Side-chain swaps in a minibinder against a DUF3558 domain-containing protein

The surface that the binder covered was made mostly of strands and loops, with many acidic side chains set around aromatic and aliphatic patches. It belonged to a DUF3558 domain-containing protein from Sphingomonadales, and its partner was a minibinder of 66 residues. All structures and binding outcomes described here were computed, not measured.

Target sequence: MRHAAFALTLPALALAACSPSESEDAAPESAVTEEGSPAAELAEGPREAGEAAEPAASSSRGPTSAYSDLDLDQCTVIEDATEYESVIWRCAGFGGIPLIVGLGDGRYDVDAGVDNGNFGTMGAFNNPGDKVEWRLDGGKPFAIIYRLNDATSEIGGQGGSFLVVETIGSAGKPGCEVARVDGATRDANARARQLADELARNFACGSDEPVMVGKRTG

Starting binder sequence: MKAKLIAVGAVDKKGRAYNLQFEDENGKEITFIRQRSEKQLEKIKDPELAKEVKEIIEEYFNKRKK

At the start, the binder's first strand lay against target F125 and A151, its second against target L103, G106 and Y108, and its third reached target E85 and V87. Its loops met target D71, L72 and D73. Each variant was made from the best design so far, called the reference, and compared with it. Every swap was in the binder, and all residues numbered 70 or higher belong to the target.

1. The first variant swapped V to K at position 11 and Y to R at position 18. V11 had no steady partner, while Y18 rested on target L72 and D73 and hydrogen-bonded to both the backbone and side chain of D73. The prediction suggested that the pair might render the binder far less potent than the reference. No reliable bound structure emerged. Loss of the ring and its hydroxyl was a plausible cause, although the new lysine could also have contributed.

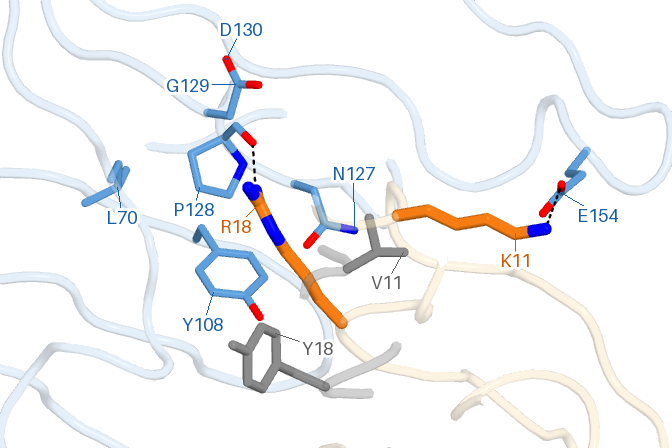
Y to R at position 18 and V to K at position 11 are shown near target L70, Y108 and D130, with old side chains gray, new ones orange and target residues blue. Throughout, dashed lines are the polar contacts of just the one model drawn; a bond that most other predictions lack is treated as absent in the text.

2. The next swaps were L to I at position 5, V to L at position 8 and K to T at position 39. L5 touched target I155, V8 made backbone hydrogen bonds to N127 and A151 and leaned on E154, and K39 had no lasting contact. This variant was predicted to be a far worse binder than the reference. It could not be placed with confidence, so contacts did not reveal which swap was responsible.

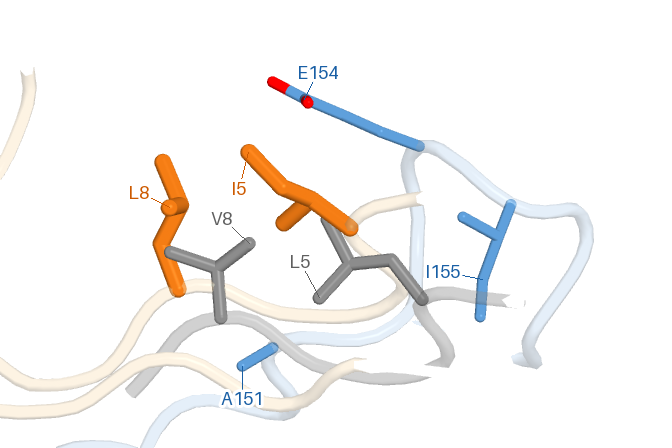
V to L at position 8 and L to I at position 5 are shown beside target A151, E154 and I155.

3. G to V at position 9 was paired with R to T at position 34. G9 grazed target Y108 and N127, and R34 formed a salt bridge with D73. Computed binding after these swaps was greatly reduced, and the binder's placement became uncertain. Threonine could not replace the charge pair, and valine may have crowded a loop that relied on the small size and flexibility of glycine.

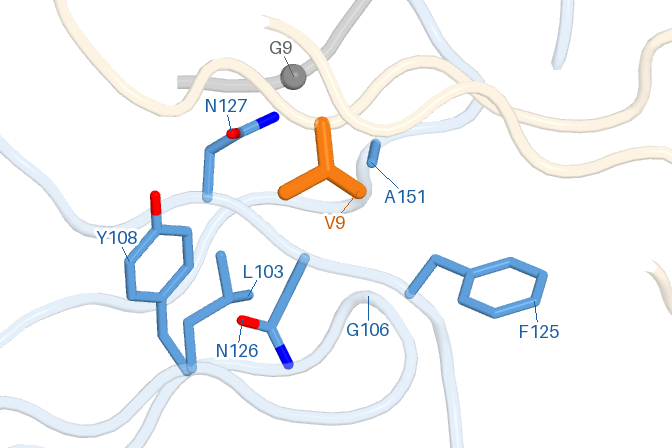
G to V at position 9 is shown among target Y108, F125 and N127.

4. This variant combined D to Q at position 12, E to D at position 29 and I to L at position 33. D12 and E29 sat near the like charges of target D73 and D105, respectively, with E29 also touching F125. I33 lay against E85, S86, V87 and L103. With these swaps introduced, binding was expected to weaken sharply. No dependable complex was available to explain the loss, which came even though two of the swaps were chemically conservative.

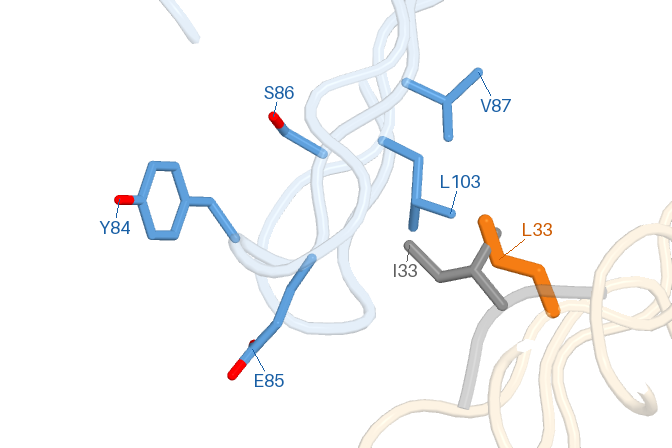
I to L at position 33 is shown with target E85, S86, V87 and L103.

5. V to L at position 8 was combined with E to R at position 29. V8 held target N127 and A151 through its backbone, and E29 lay on F125 near D105. The model suggested that the swaps might make the binder less potent than the reference. L8 kept the valine's contacts, the binder shifted, and its Q21 gained a hydrogen bond to the backbone of target G106. R29 formed a salt bridge with D105 but approached target R107, possibly exchanging one repulsion for another.

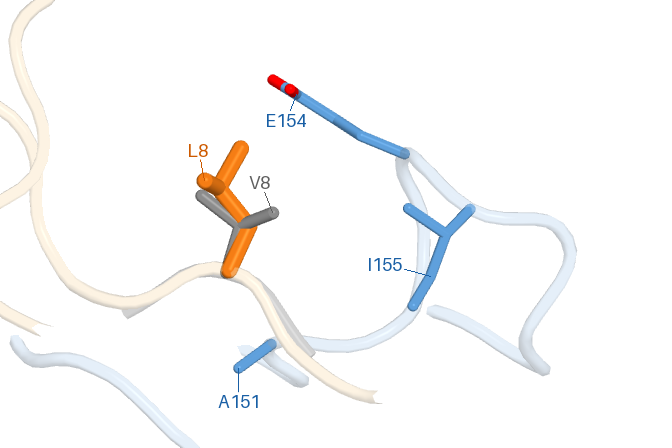
V to L at position 8 is shown next to target A151, E154 and I155.

6. The swaps here were I to T at position 33 and R to N at position 36. I33 touched the patch around target V87 and L103, and R36, in the binder's first helix, hydrogen-bonded to the backbone of S86. The variant was predicted to be a better binder and became the reference, carrying both swaps forward. T33 and N36 each hydrogen-bonded to the backbone of target Y84, while binder N36 and K39 settled against that residue. T33 still touched E85 and V87. Short polar side chains probably suited this exposed loop backbone, though neither swap could be credited alone.

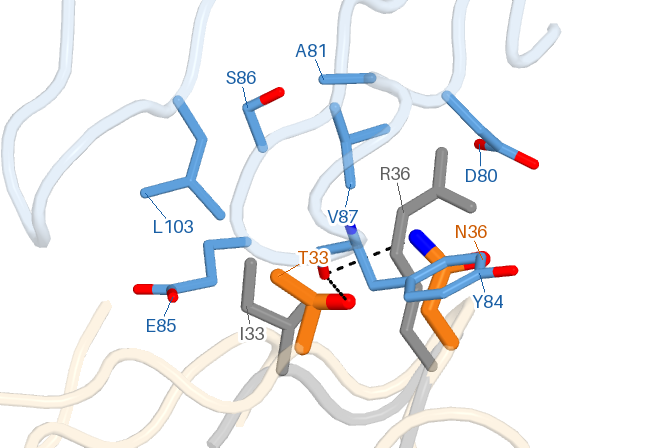
R to N at position 36 and I to T at position 33 are shown along target Y84, E85, S86 and V87.

7. A to F at position 10 came with T to S at position 31. A10 rested on target Y108. T31 lay against E85, bonded to it through its own backbone, and also hydrogen-bonded to the backbone of G106. Modelled binding afterward was much reduced. F10 only brushed N127, and S31 had no steady contact. Binder R16 gained a salt bridge with D73, but Y18 and N19 lost their packing against D73 and Y108, and T33 lost its bond to Y84. The rigid ring may have fitted poorly, or the strand may have needed threonine's branched shape.

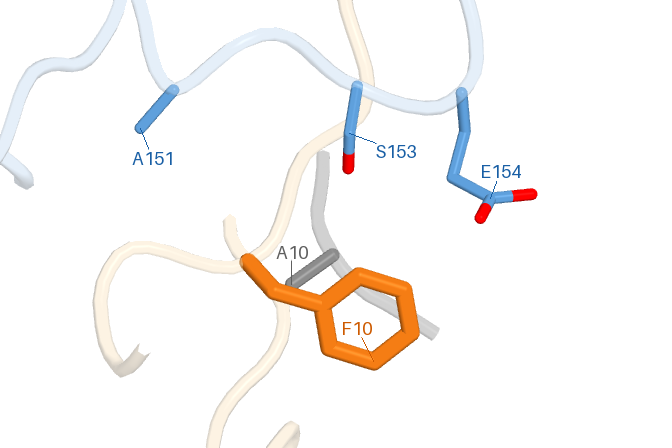
A to F at position 10 is shown with target A151, S153 and E154, with the earlier binder superimposed on the variant's pose.

8. The next variant carried V to E at position 8, Q to R at position 21 and Q to E at position 40. In this reference, V8 lightly touched target N127, A151 and E154. Q21 lay against G106 and F125, bonding to the G106 backbone, and Q40 touched Y84. With these changes, binding was predicted to weaken greatly, and no trustworthy arrangement was found. The added glutamates may have been repelled by the acidic surface, and arginine may have been too long for the glutamine's site.

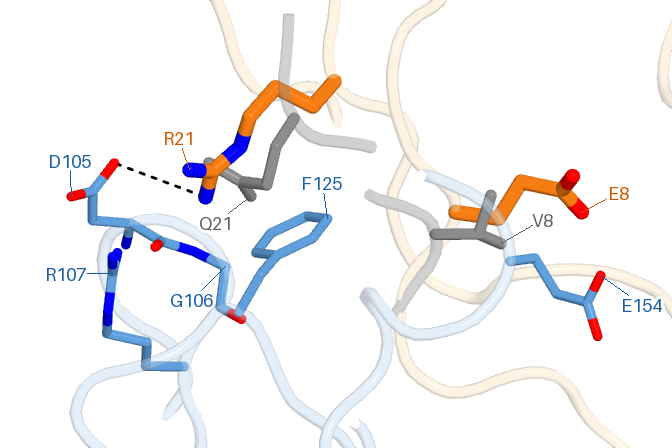
Q to R at position 21 and V to E at position 8 are shown with target G106, R107, F125 and E154.

9. N to E at position 19, T to Y at position 31 and T to S at position 33 all fell on binder strands. N19 touched target L103 and hydrogen-bonded to Y108, T31 linked E85 and G106, and T33 bonded to the Y84 backbone. The calculation indicated that the swaps might leave the binder far less potent than the reference. Its position on the target was unresolved. A charge beside nonpolar L103 and a bulky ring at position 31 were both plausible liabilities.

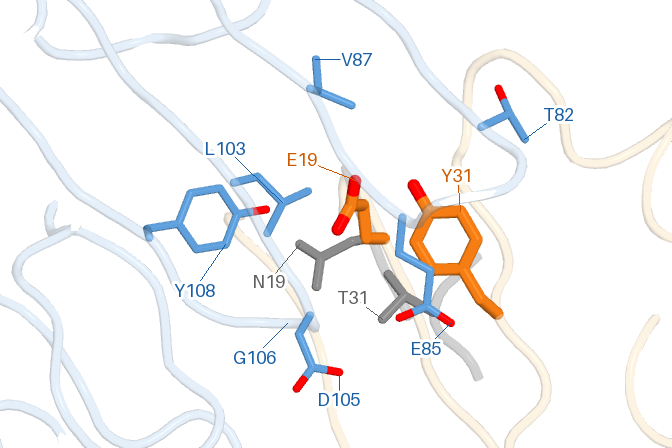
N to E at position 19 and T to Y at position 31 are shown near target E85, L103, G106 and Y108.

10. This variant swapped K to Q at position 13, T to P at position 31 and Q to H at position 35. K13 formed a salt bridge with target D71, T31 bonded to E85 and G106, and Q35 touched V77. It was computed to be a much worse binder than the reference, with no convincing bound structure. Glutamine removed a complementary charge, and proline, which lacks a backbone amide hydrogen, probably disturbed the strand.

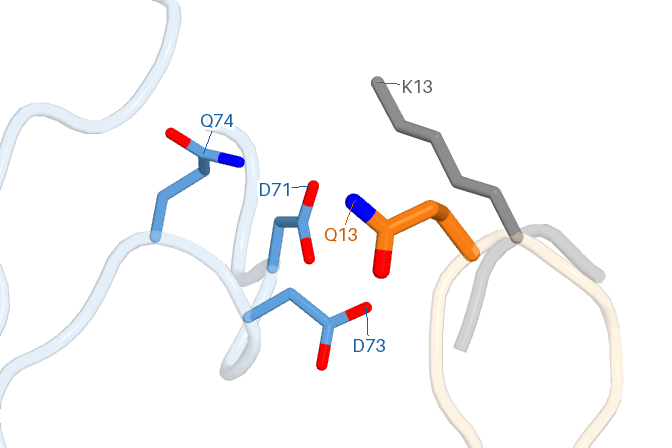
K to Q at position 13 is shown near target D71, D73 and Q74, with the variant superimposed on the reference pose.

11. D to N at position 12, E to R at position 29 and I to L at position 30 were tried together. D12 and E29 lay near the target acids D73 and D105, and I30 grazed E85. Predicted binding after the swaps was reduced. N12 hydrogen-bonded to D73, R29 again paired with D105 close to R107, and L30 made no steady contact. Binder T31 and N36 gained bonds to E85 and D80, but the salt bridge from K13 to D71 was lost, as were the bonds from T33 and N36 to the Y84 backbone. Those losses may have outweighed the local gains.

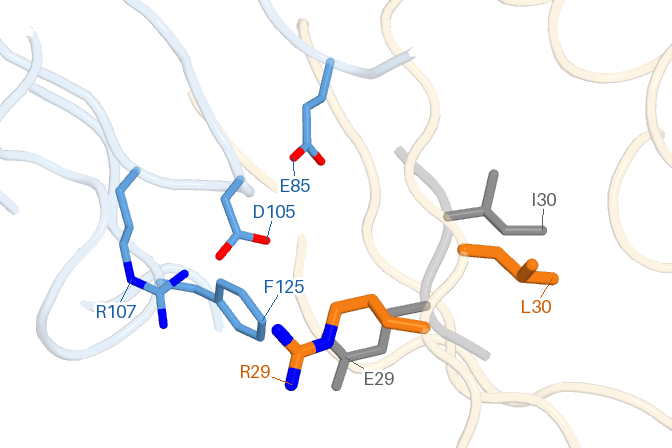
E to R at position 29 and I to L at position 30 are shown with target E85, D105, R107 and F125.

12. Y to R at position 18 was paired with T to V at position 31. Y18 engaged target L72 and D73, and T31 spanned E85 and G106. With both introduced, binding was expected to weaken severely, and the complex could not be modelled confidently. Valine kept threonine's shape without its hydroxyl, which hinted that the hydroxyl mattered, but the loss of the tyrosine could equally have explained the result.

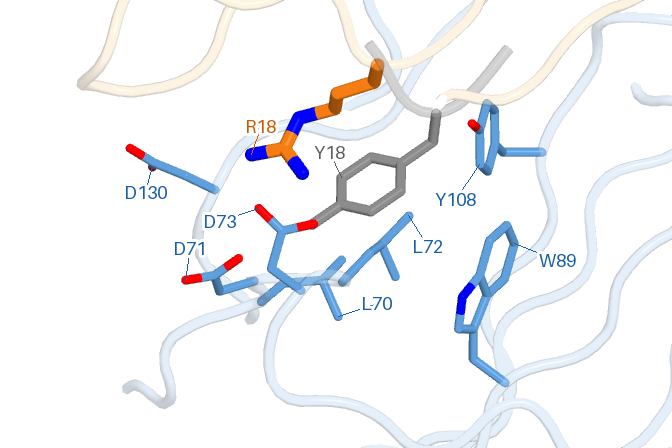
Y to R at position 18 is shown among target L72, D73 and W89.

13. The swaps were I to L at position 6, D to Y at position 12 and T to R at position 31. I6 lay on target F125 and I155, D12 near D73, and T31 between E85 and G106. The prediction was that these might render the binder far less potent than the reference. No clear binding mode remained. Despite the nearby acids, a long arginine may have been unable to reproduce threonine's close hydrogen bonding, though its effect was not isolated.

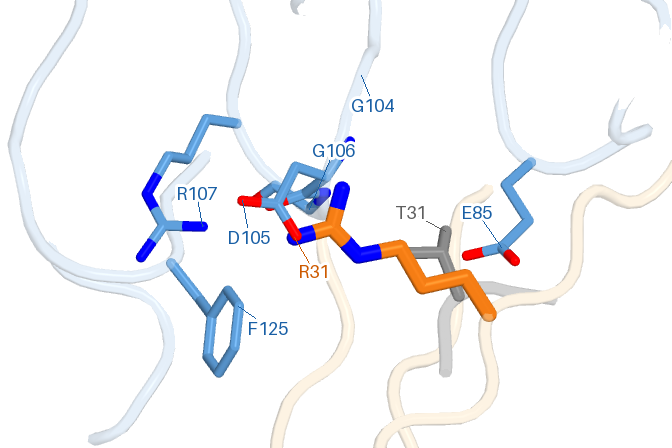
T to R at position 31 is shown with target E85, D105 and G106, with the variant overlaid on the reference pose.

14. A to V at position 7 accompanied Q to T at position 40. A7 sat against target F125 and A151, and Q40 against Y84. The variant was modelled as a far worse binder than the reference and had no reliable placement. The space at position 7 may have admitted little more than a methyl group, and the branched threonine may have suited the helix poorly.

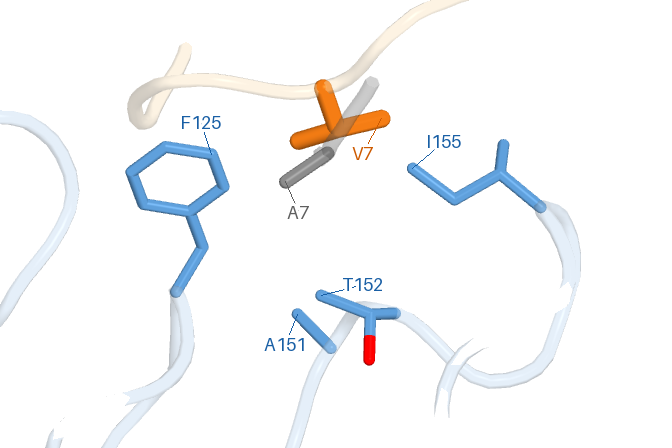
A to V at position 7 is shown beside target F125, A151, T152 and I155.

15. This variant combined A to K at position 10, E to F at position 29 and Q to Y at position 40. A10 touched target Y108, E29 lay on F125 near D105, and Q40 touched Y84. Predicted binding after these swaps was improved, and all three were kept. K10 stretched along L72, Y108 and P128, hydrogen-bonded to the backbones of L70 and G129, and formed a salt bridge with D130. F29 retained the contact with F125, and Y40 rested on E85 and bonded to the E83 backbone. Nearby, binder Q35 and N36 gained contacts with V87 and T82, while T33 lost its bond to Y84. Flexible lysine apparently reached polar partners that phenylalanine could not use, and a neutral ring at position 29 probably avoided repulsion from both D105 and R107. The share due to each swap remained unknown.

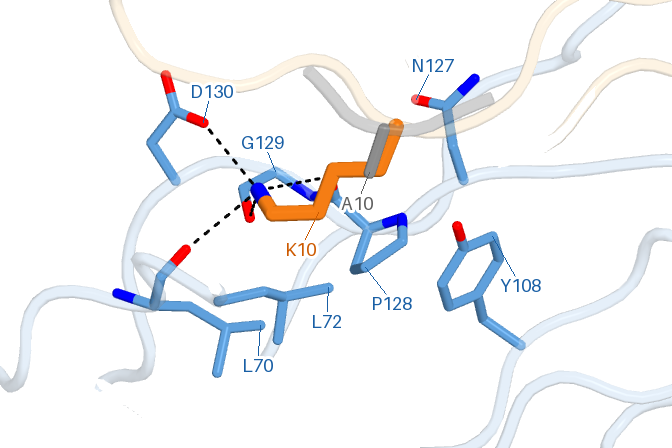
A to K at position 10 is shown with target L70, L72, Y108, P128, G129 and D130.

The best design overall was variant 15, which differed from the start by K10, F29, T33, N36 and Y40. It was predicted to bind far better than the starting design, and its interface was modelled with confidence.

Final binder sequence: MKAKLIAVGKVDKKGRAYNLQFEDENGKFITFTRQNSEKYLEKIKDPELAKEVKEIIEEYFNKRKK

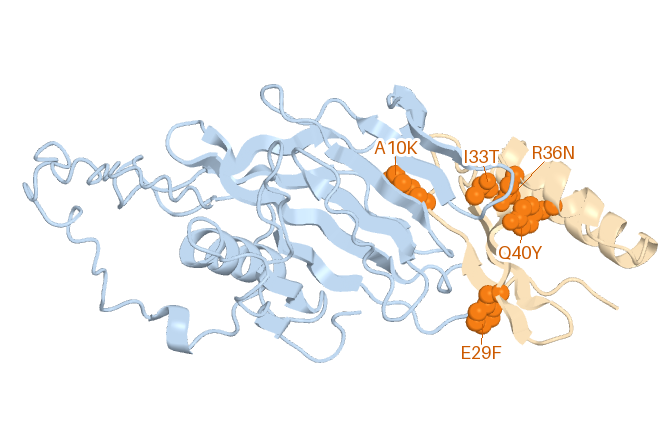
The whole final complex is shown with the target pale blue, the binder pale orange and the side chains that differ from the start as orange spheres.

Taken together, the predictions favored a binder with compact side chains at the center of the interface: A7 against target F125 and A151, V8 bonding through its backbone, and G9 beside them. Neutral polar residues suited the neighboring strands, with N19 at target Y108, Q21 at G106, and T31 between E85 and G106. Positive charges were favored where they had a specific target partner, as with K10 at D130, K13 at D71, R34 at D73 and K39 at E83. Aromatic rings served at positions 18, 29 and 40, against target L72 and W89, F125, and E85, respectively, while the short polar T33 and N36 fitted the target stretch from T82 to V87.

The predictions disfavored variants that replaced T31 or Y18, enlarged positions 7 to 9, put a ring at position 10 or arginine at position 29, or added acids facing this acidic surface. Because the swaps always came in groups, each of these preferences remained an inference about the individual position.